The binder covers a stretch of mostly β-strand surface on a DUF3833 family protein from Candidatus Odyssella sp., where aromatic and small nonpolar side chains lie among charged ones and adjoining loops. The binder is a nanobody, numbered sequentially along its chain. All structures and effects on binding described here are computed, and none is measured.

Target: MDAISADCARLPAKALGAFAFEEFFLGSIGGSGFVEDRRGRVRRAFTVEMQGYWSGPDFVLDEVFRFRDGEIQRRSWRVTCAGGGRYWAAADDIVGFAEGTAGPGSIRWRYRLLVPVGRRKIAISFDDRMHLMDDGTLLDVSDMRKFGIRVGRLVLALARRP

Starting nanobody: QVQLVESGGGLVQTGDSLRLSCAASGRTSRIKFMGWFRQAPGKERELVAAIDGIEGSTYYADFAKGRFTISRDNAKNMLYLRMSSLKPEDTAVYYCAALVKEDTGGLRRLYTYWGQGTQVTVSS

The predicted pose of the binder on its target:
């Protein structure tokens, strides 16, 4: 069974002068970041490697996070255009879907991620605000919330690799 | 693999209502989301509405809010789009889509499967 006929490979964000998510993330991307608790203490530092590629009309972003404590997390996003500089995305550990809204040099993603805590998974709301810097770095500051209360923050710097 | 077959398109007049249907078959137990997209001539494909099969959460494009209703019958593996107050701007091929979980070598991925599309034409 083939996924066929529909094509949003030429996402409308670029046509509107907005950040082209699929252009930045195509190919190999690397970065580093950390998670803060609600008191602003850095709790987890990590590196990340990403691979972005087209799979038919959709964009796939595979991520590998390597935390300082030795944990490795993997996630695969499937990203689809929703028209007018908007994106929607899904991954196995996302509750519902993620909504992306691109602007000039920026993209905002909002979603709920199931975060493992012990033997349980807890849904945490993420509000990722990503900005493309003049040197080509994409900086992300993500607010993490539970029941409307900020429980942490993630900071991530990403760069395309040759 | 999942197969999607749309039906219910046709020629209607401005102000009419129409219901699109999409039958899903194959490995449907792994479907995470279903949705409707449309593509008018010379335009990019755009999301119309989507529905989560577990929570029942829905999303509607701005042009669809208040006029279109997405629904899903999980027991029958059917997705519906009820369209009312149709306008000439709604003329497009409407596609059913499904996001399906697949596990390849321990990495869980979602794949999008598309139907063949059904034409909706709204005359003035």
């Amino acid at each position: 069974m083939d996924a066929i006929s529909a094509d949003c490979a030429r996402l409308p964000a670029k046509a509107l002068g907005a950040f082209a998510f699929e252009e930045f993330f195509l190919g190999s991307i690397g970065g580093s970041g950390f998670v803060e608790d609600r008191r602003g203490r850095v709790r987890r530092a990590f590196t990340v490697e990403m691979q972005g590629y087209w799979s038919g009309p959709d964009f796939v972003l595979d991520e590998v996070f390597r935390f300082r404590d030795g944990e490795i997390q993997r996630r695969s996003w499937r990203v689809t255009c929703a028209g007018g500089g908007r994106y929607w995305a899904a991954a196995d550990d996302i509750v519902g879907f993620a909504e992306g809204t691109a602007g000039p040099g920026s993209i905002r993603w909002r979603y709920r991620l199931l975060v493992p805590v012990g033997r349980r998974k807890i849904a945490i709301s993420f509000d990722d605000r990503m900005h493309l810097m003049d040197d080509g770095t994409l900086l992300d500051v993500s607010d993490m919330r539970k029941f409307g209360i900020r429980v942490g923050r993630l900071v991530l710097a990403l760069a395309r690799r040759p | 693999q999942v197969q999607l077959v749309e039906s219910g398109g046709g020629l209607v007049q401005t102000g009419d209502s129409l219901r699109l249907s999409c039958a899903a078959s194959g490995r449907t137990s792994r479907i995470k989301f279903m949705g409707w997209f449309r593509q008018a001539p010379g335009k990019e494909r755009e999301l119309v509405a989507a529905i989560d099969g577990i929570e029942g959460s829905t999303y509607y494009a701005d042009f669809a809010k208040g006029r279109f209703t997405i629904s899903r019958d999980n027991a029958k593996n059917m997705l519906y789009l009820r369209m009312s107050s149709l306008k000439p701007e709604d003329t497009a091929v409407y596609y059913c889509a499904a996001l399906v979980k697949e596990d390849t070598g321990g990495l869980r991925r979602l794949y999008t499967y598309w139907g063949q599309g059904t034409q909706v034409t709204v005359s003035s």

At the start, the nanobody's CDR3 loop reaches from target Y53 and D62 across R78 to A90 and D92. CDR1 and CDR2 lie near target G96 and F97, while framework residues cover target T80 and W88. Every edit is to the nanobody, and each round is compared with the working design, the best so far.

## Round 1: A50S+R108G

The pair A50S+R108G ranks lower, and the model cannot place it reliably. Before the edits, A50 in CDR2 grazes target W88, and R108 in CDR3 forms a salt bridge with target D92. Glycine cannot make that bridge and may loosen the loop, though the serine could share the blame.

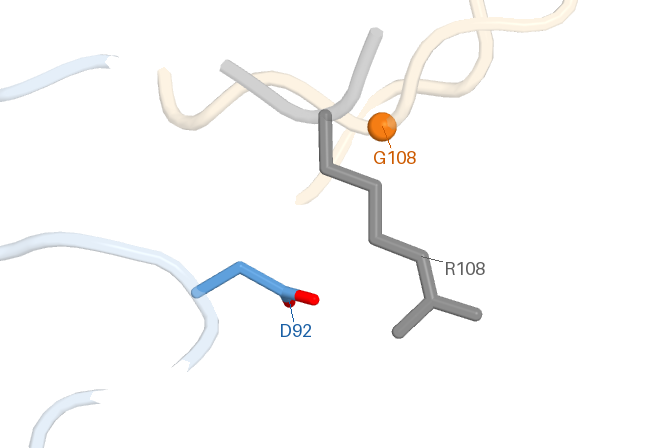
R108G beside target D92, with the old side chain gray, the new one orange and target residues blue. In every panel, a dashed line is a polar contact in that particular model; the description keeps to bonds found in a majority of the models.

## Round 2: L110F

With L110F the design ranks lower and has no dependable docking. This CDR3 leucine rests against target A90 and A91 while its backbone hydrogen-bonds to target R78. A rigid ring may fit poorly where the main chain must approach so closely.

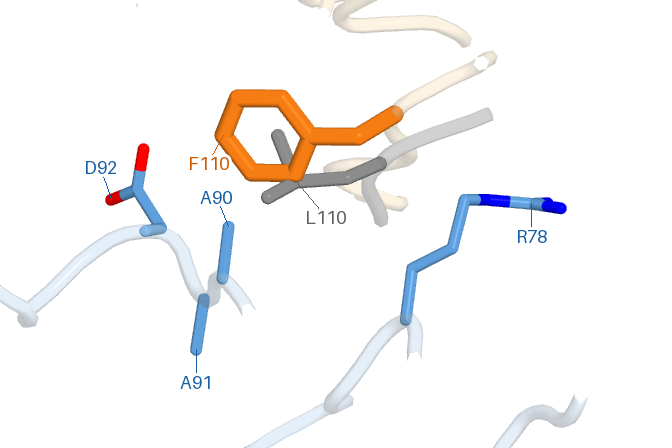
L110F with target R78, A90, A91 and D92.

## Round 3: D52N+L99I+R109I+L110I

Together, D52N+L99I+R109I+L110I rank lower, leaving the binding geometry uncertain. Binder R109 normally hydrogen-bonds to target Y53 and S76 and pairs with target D62, which isoleucine cannot do. The other edits alter a faint CDR2 contact with target G96 and both leucines beside target A90, so the cause is not isolated.

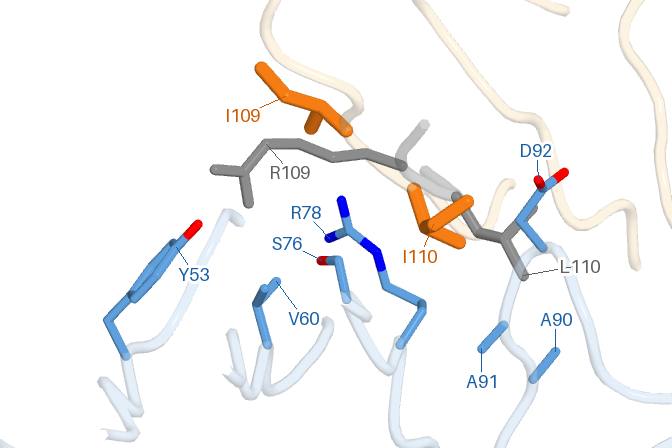
L110I and R109I with target Y53, S76, R78 and A90.

## Round 4: L99M+R109L+L110I+Y113V

The CDR3 set L99M+R109L+L110I+Y113V also ranks lower, without a trustworthy placement. Binder Y113 has no lasting contact to lose, whereas L99 lies against target W88 and A90. Replacing polar R109 and reshaping L110 are suspects shared with the previous round.

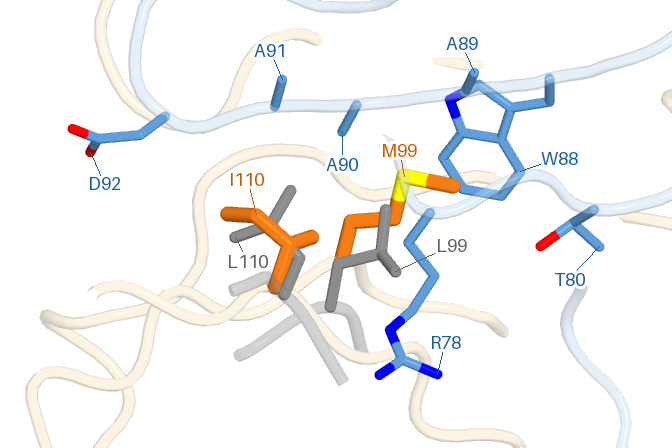
L110I and L99M with target R78, W88, A90 and A91.

## Round 5: L107Y

L107Y ranks higher and becomes the working design. The CDR3 leucine only brushes target R74 and S76, but tyrosine spreads over target D62, V64, R74, R75 and S76. Its broad ring probably covers strand surface that leucine leaves exposed.

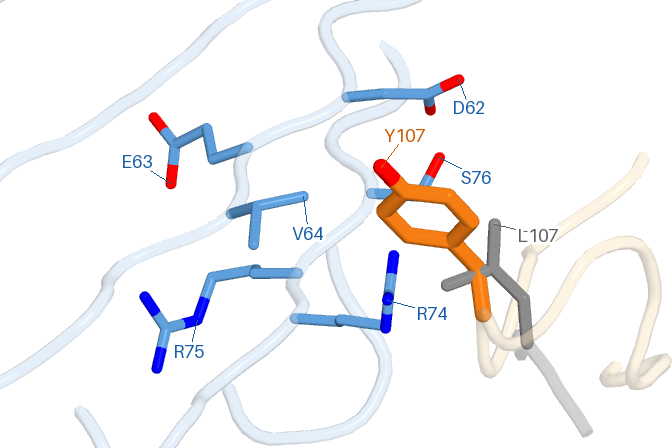
L107Y with target D62, V64, R74, R75 and S76.

## Round 6: L110D+T112E

A far lower rank follows L110D+T112E, and no convincing complex emerges. Aspartate replaces the CDR3 leucine that covers target A90 and A91, and glutamate replaces a threonine that hydrogen-bonds to target D58. Burying one charge and setting another beside an acid could both be costly.

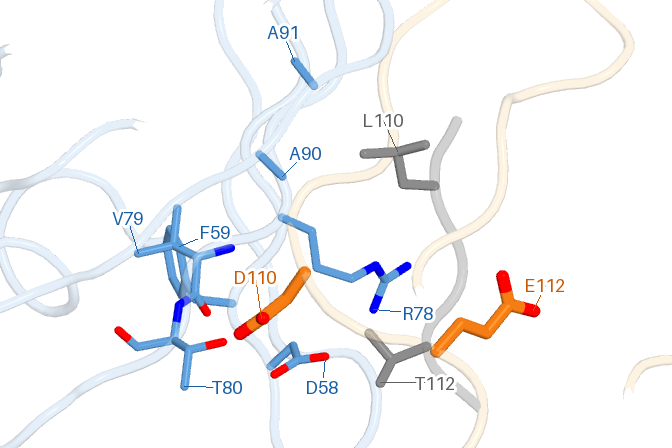
L110D+T112E, laid onto the earlier design's pose, with target D58, R78, A90 and A91.

## Round 7: L99W+Y111E

L99W+Y111E ranks higher, and both CDR3 edits are carried forward. Tryptophan lies against target W88, where leucine had only glancing contacts with target R78, A90 and F97. Glutamate turns a weak touch on target R78 into a salt bridge. The nanobody also shifts, and its framework D62 pairs with target R86. Aromatic contact and charge pairing may both help.

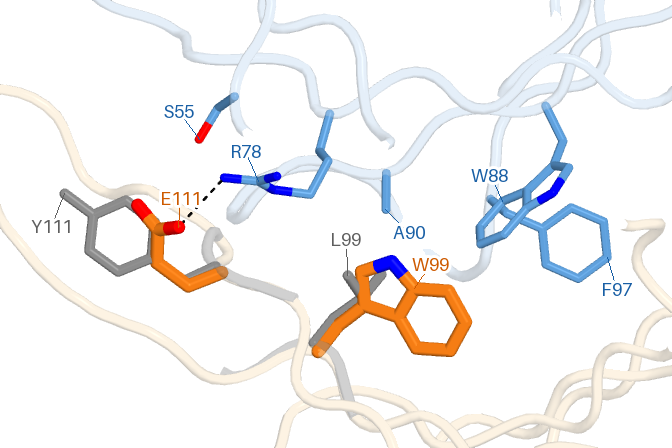
L99W+Y111E with target R78, W88, A90 and F97.

## Round 8: R109E

On its own, R109E ranks far lower, and the model finds no settled orientation. The arginine's hydrogen bonds to target Y53 and S76 and its bridge to target D62 give way to an acid that would likely repel D62. With rounds 3 and 4, this suggests the site needs a positive hydrogen-bond donor.

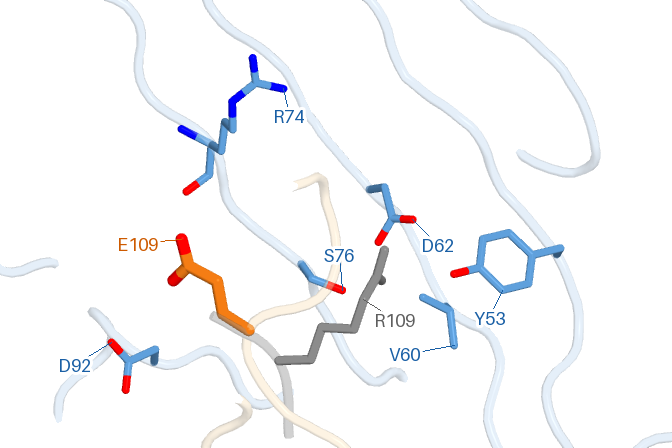
R109E with target Y53, D62 and S76.

## Round 9: F33I+G53L

The design with F33I+G53L ranks higher and takes over as the working design. In CDR1, phenylalanine lies against target A90 and G96, whereas isoleucine meets target W88 and F97. Position 53 in CDR2 makes no persistent contact in either form, although nearby binder E55 now reaches target V95. Better fit against the aromatics is plausible, but an indirect effect of L53 remains possible.

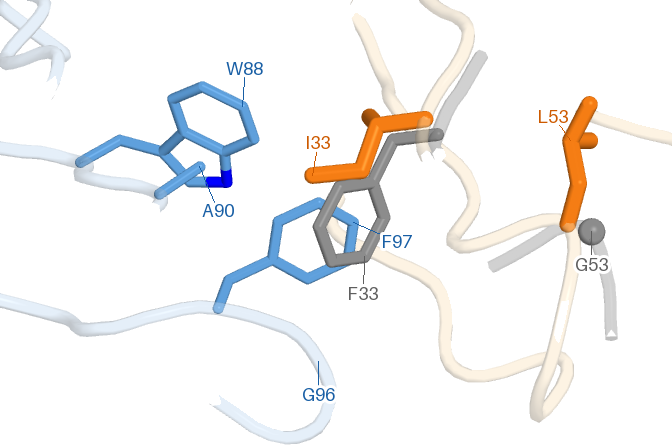
F33I+G53L with target W88, A90, G96 and F97.

## Round 10: Y59R+L110Y

Y59R+L110Y ranks far lower. In CDR2, arginine keeps the tyrosine's contact with target W88 and gains a salt bridge to target E99, but leaves target F97. Binder Y110 retains leucine's contacts and also leans on target R78. Elsewhere, binder K32 and D52 lose hydrogen bonds to the backbone of target I94 and G96, which may outweigh the gains.

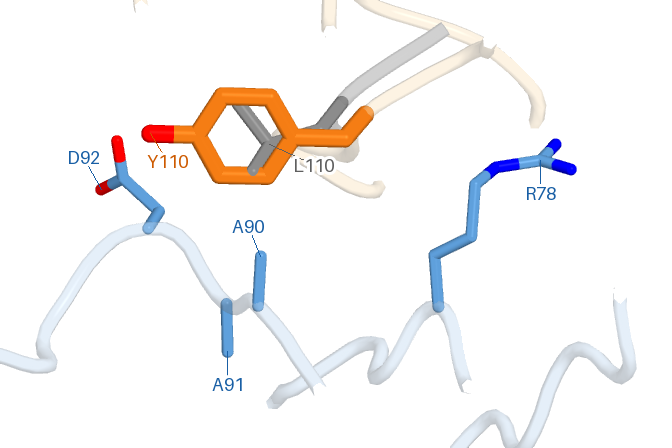
L110Y with target R78, A90, A91 and D92.

## Round 11: E55S+S57A+K101R+D103L

The combination E55S+S57A+K101R+D103L ranks higher and is kept whole. In CDR3, R101 preserves lysine's salt bridge with target D92 and adds a hydrogen bond to its backbone, while position 103 stays off the target. In CDR2, S55 gives up a bridge to target R112 and most contact with target V95, and position 57 remains peripheral. Arginine's extra bonding may help, but no edit can be credited individually.

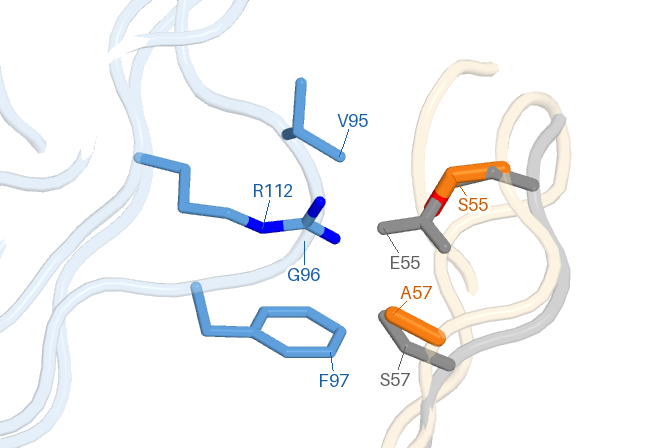
E55S and S57A with target V95, G96, F97 and R112.

## Round 12: Y59D+E111Y

The rank stays about level with Y59D+E111Y, so neither edit is adopted. Binder D59 trades the ring's contacts with target W88, F97 and E99 for a hydrogen bond to the F97 backbone, and Y111 loses the bridge to target R78. The nanobody shifts and makes other contacts that may compensate, so neither the ring nor the bridge appears indispensable.

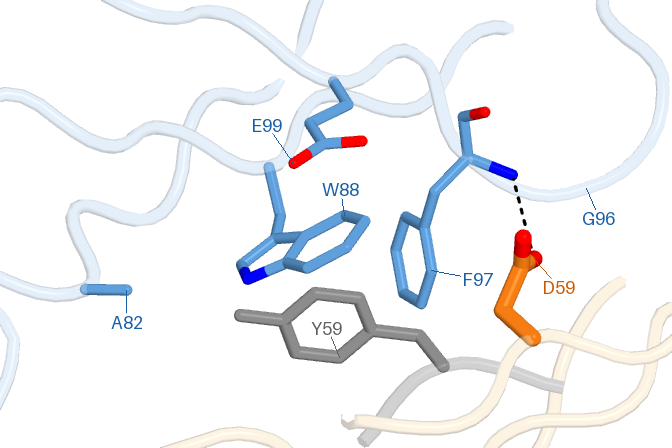
Y59D with target W88, F97 and E99.

## Round 13: L110M

Substituting L110M ranks lower. Methionine keeps leucine's contacts with target R78, A90, A91 and D92, so these do not explain the drop. However, the nanobody moves, and its A50 and W99 leave target W88. Leucine's shape may help position the wider interface, consistent with every replacement tried here.

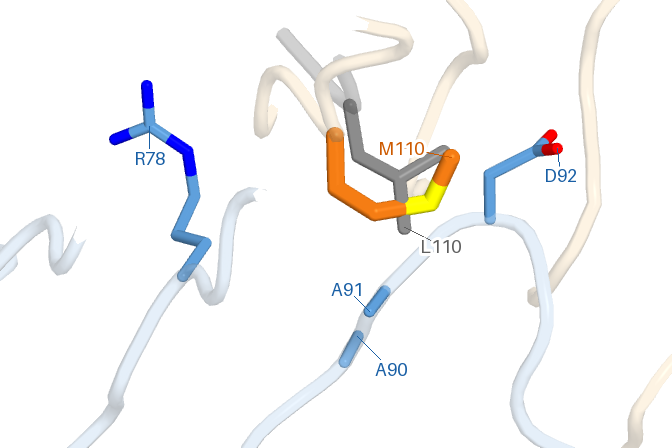
L110M with target R78, A90, A91 and D92.

## Round 14: A50K+D52N

In CDR2, A50K+D52N ranks far lower. Binder N52 keeps the hydrogen bond to the target G96 backbone. Lysine replaces an alanine nestled against target W88 and F97 and reaches target D58 and T80, while binder W99 loses contact with W88. A long charged chain may crowd this nonpolar patch, although D52N cannot be cleared.

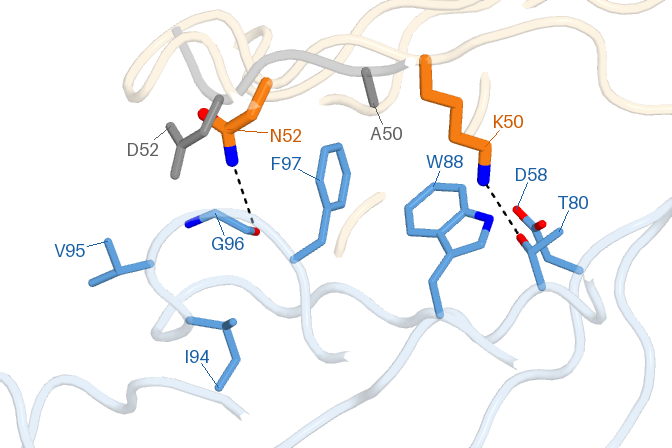
A50K+D52N with target D58, T80, W88, G96 and F97.

## Round 15: A57I

A57I leaves the rank essentially unchanged and is not kept. Isoleucine settles against target V95, G96 and F97, where the CDR2 alanine only skims G96 and F97. Extra nonpolar contact at this edge seems to add little.

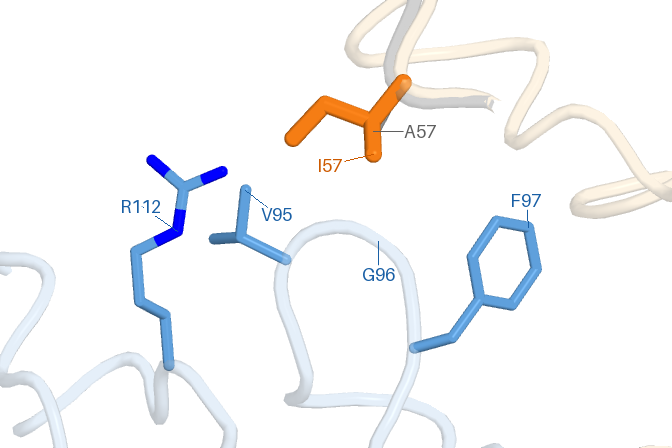
A57I with target V95, G96 and F97.

## Round 16: Y107F

Y107F ranks about the same, and tyrosine stays. Phenylalanine covers the same target D62, R74, R75 and S76, and also meets target V64. The ring, more than its hydroxyl, therefore seems to account for the gain in round 5.

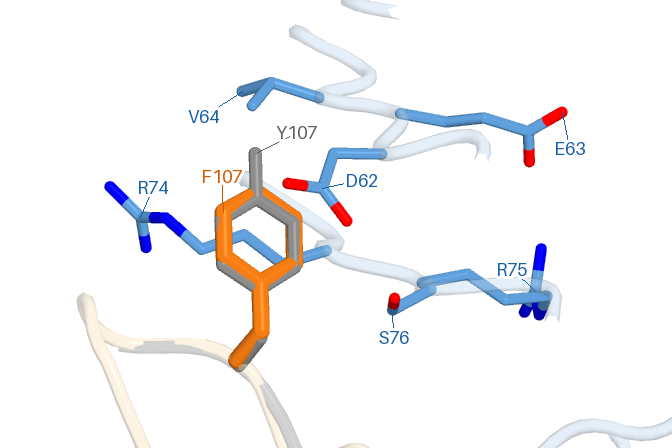
Y107F with target D62, V64, R74, R75 and S76.

## What this target wants

The best design is the one from round 11, carrying F33I+G53L+E55S+S57A+L99W+K101R+D103L+L107Y+Y111E. It ranks far higher than the start, with a confidently predicted interface.

Final nanobody: QVQLVESGGGLVQTGDSLRLSCAASGRTSRIKIMGWFRQAPGKERELVAAIDLISGATYYADFAKGRFTISRDNAKNMLYLRMSSLKPEDTAVYYCAAWVRELTGGYRRLETYWGQGTQVTVSS

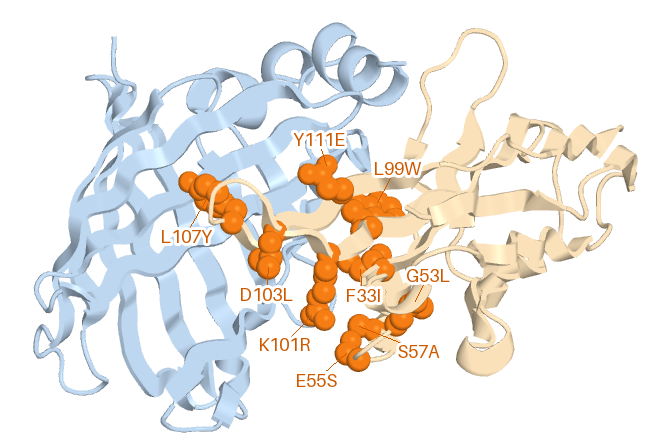
The final complex, with the target pale blue, the binder pale orange and side chains that differ from the start as orange spheres.

The predictions most clearly favor three features in CDR3: an aromatic ring at 107 over target R74 to S76, arginine at 109 facing target Y53, D62 and S76, and leucine at 110 against target A90 and A91.

With less certainty, because these positions changed in groups, they favor nonpolar cover for target W88 and F97 from binder I33, a small A50 and W99. They also favor a positive side chain at binder 101 beside target D92, and preserving the hydrogen bonds from binder K32 and D52 to the target's backbone. Binder positions 57, 59 and 111 appear more forgiving.

The predictions argue against reversing the charge at binder 109, replacing leucine 110 even conservatively and, more tentatively, putting lysine at 50 or an acid at 112. A new salt bridge is not enough to raise predicted binding when neighboring contacts are lost with it.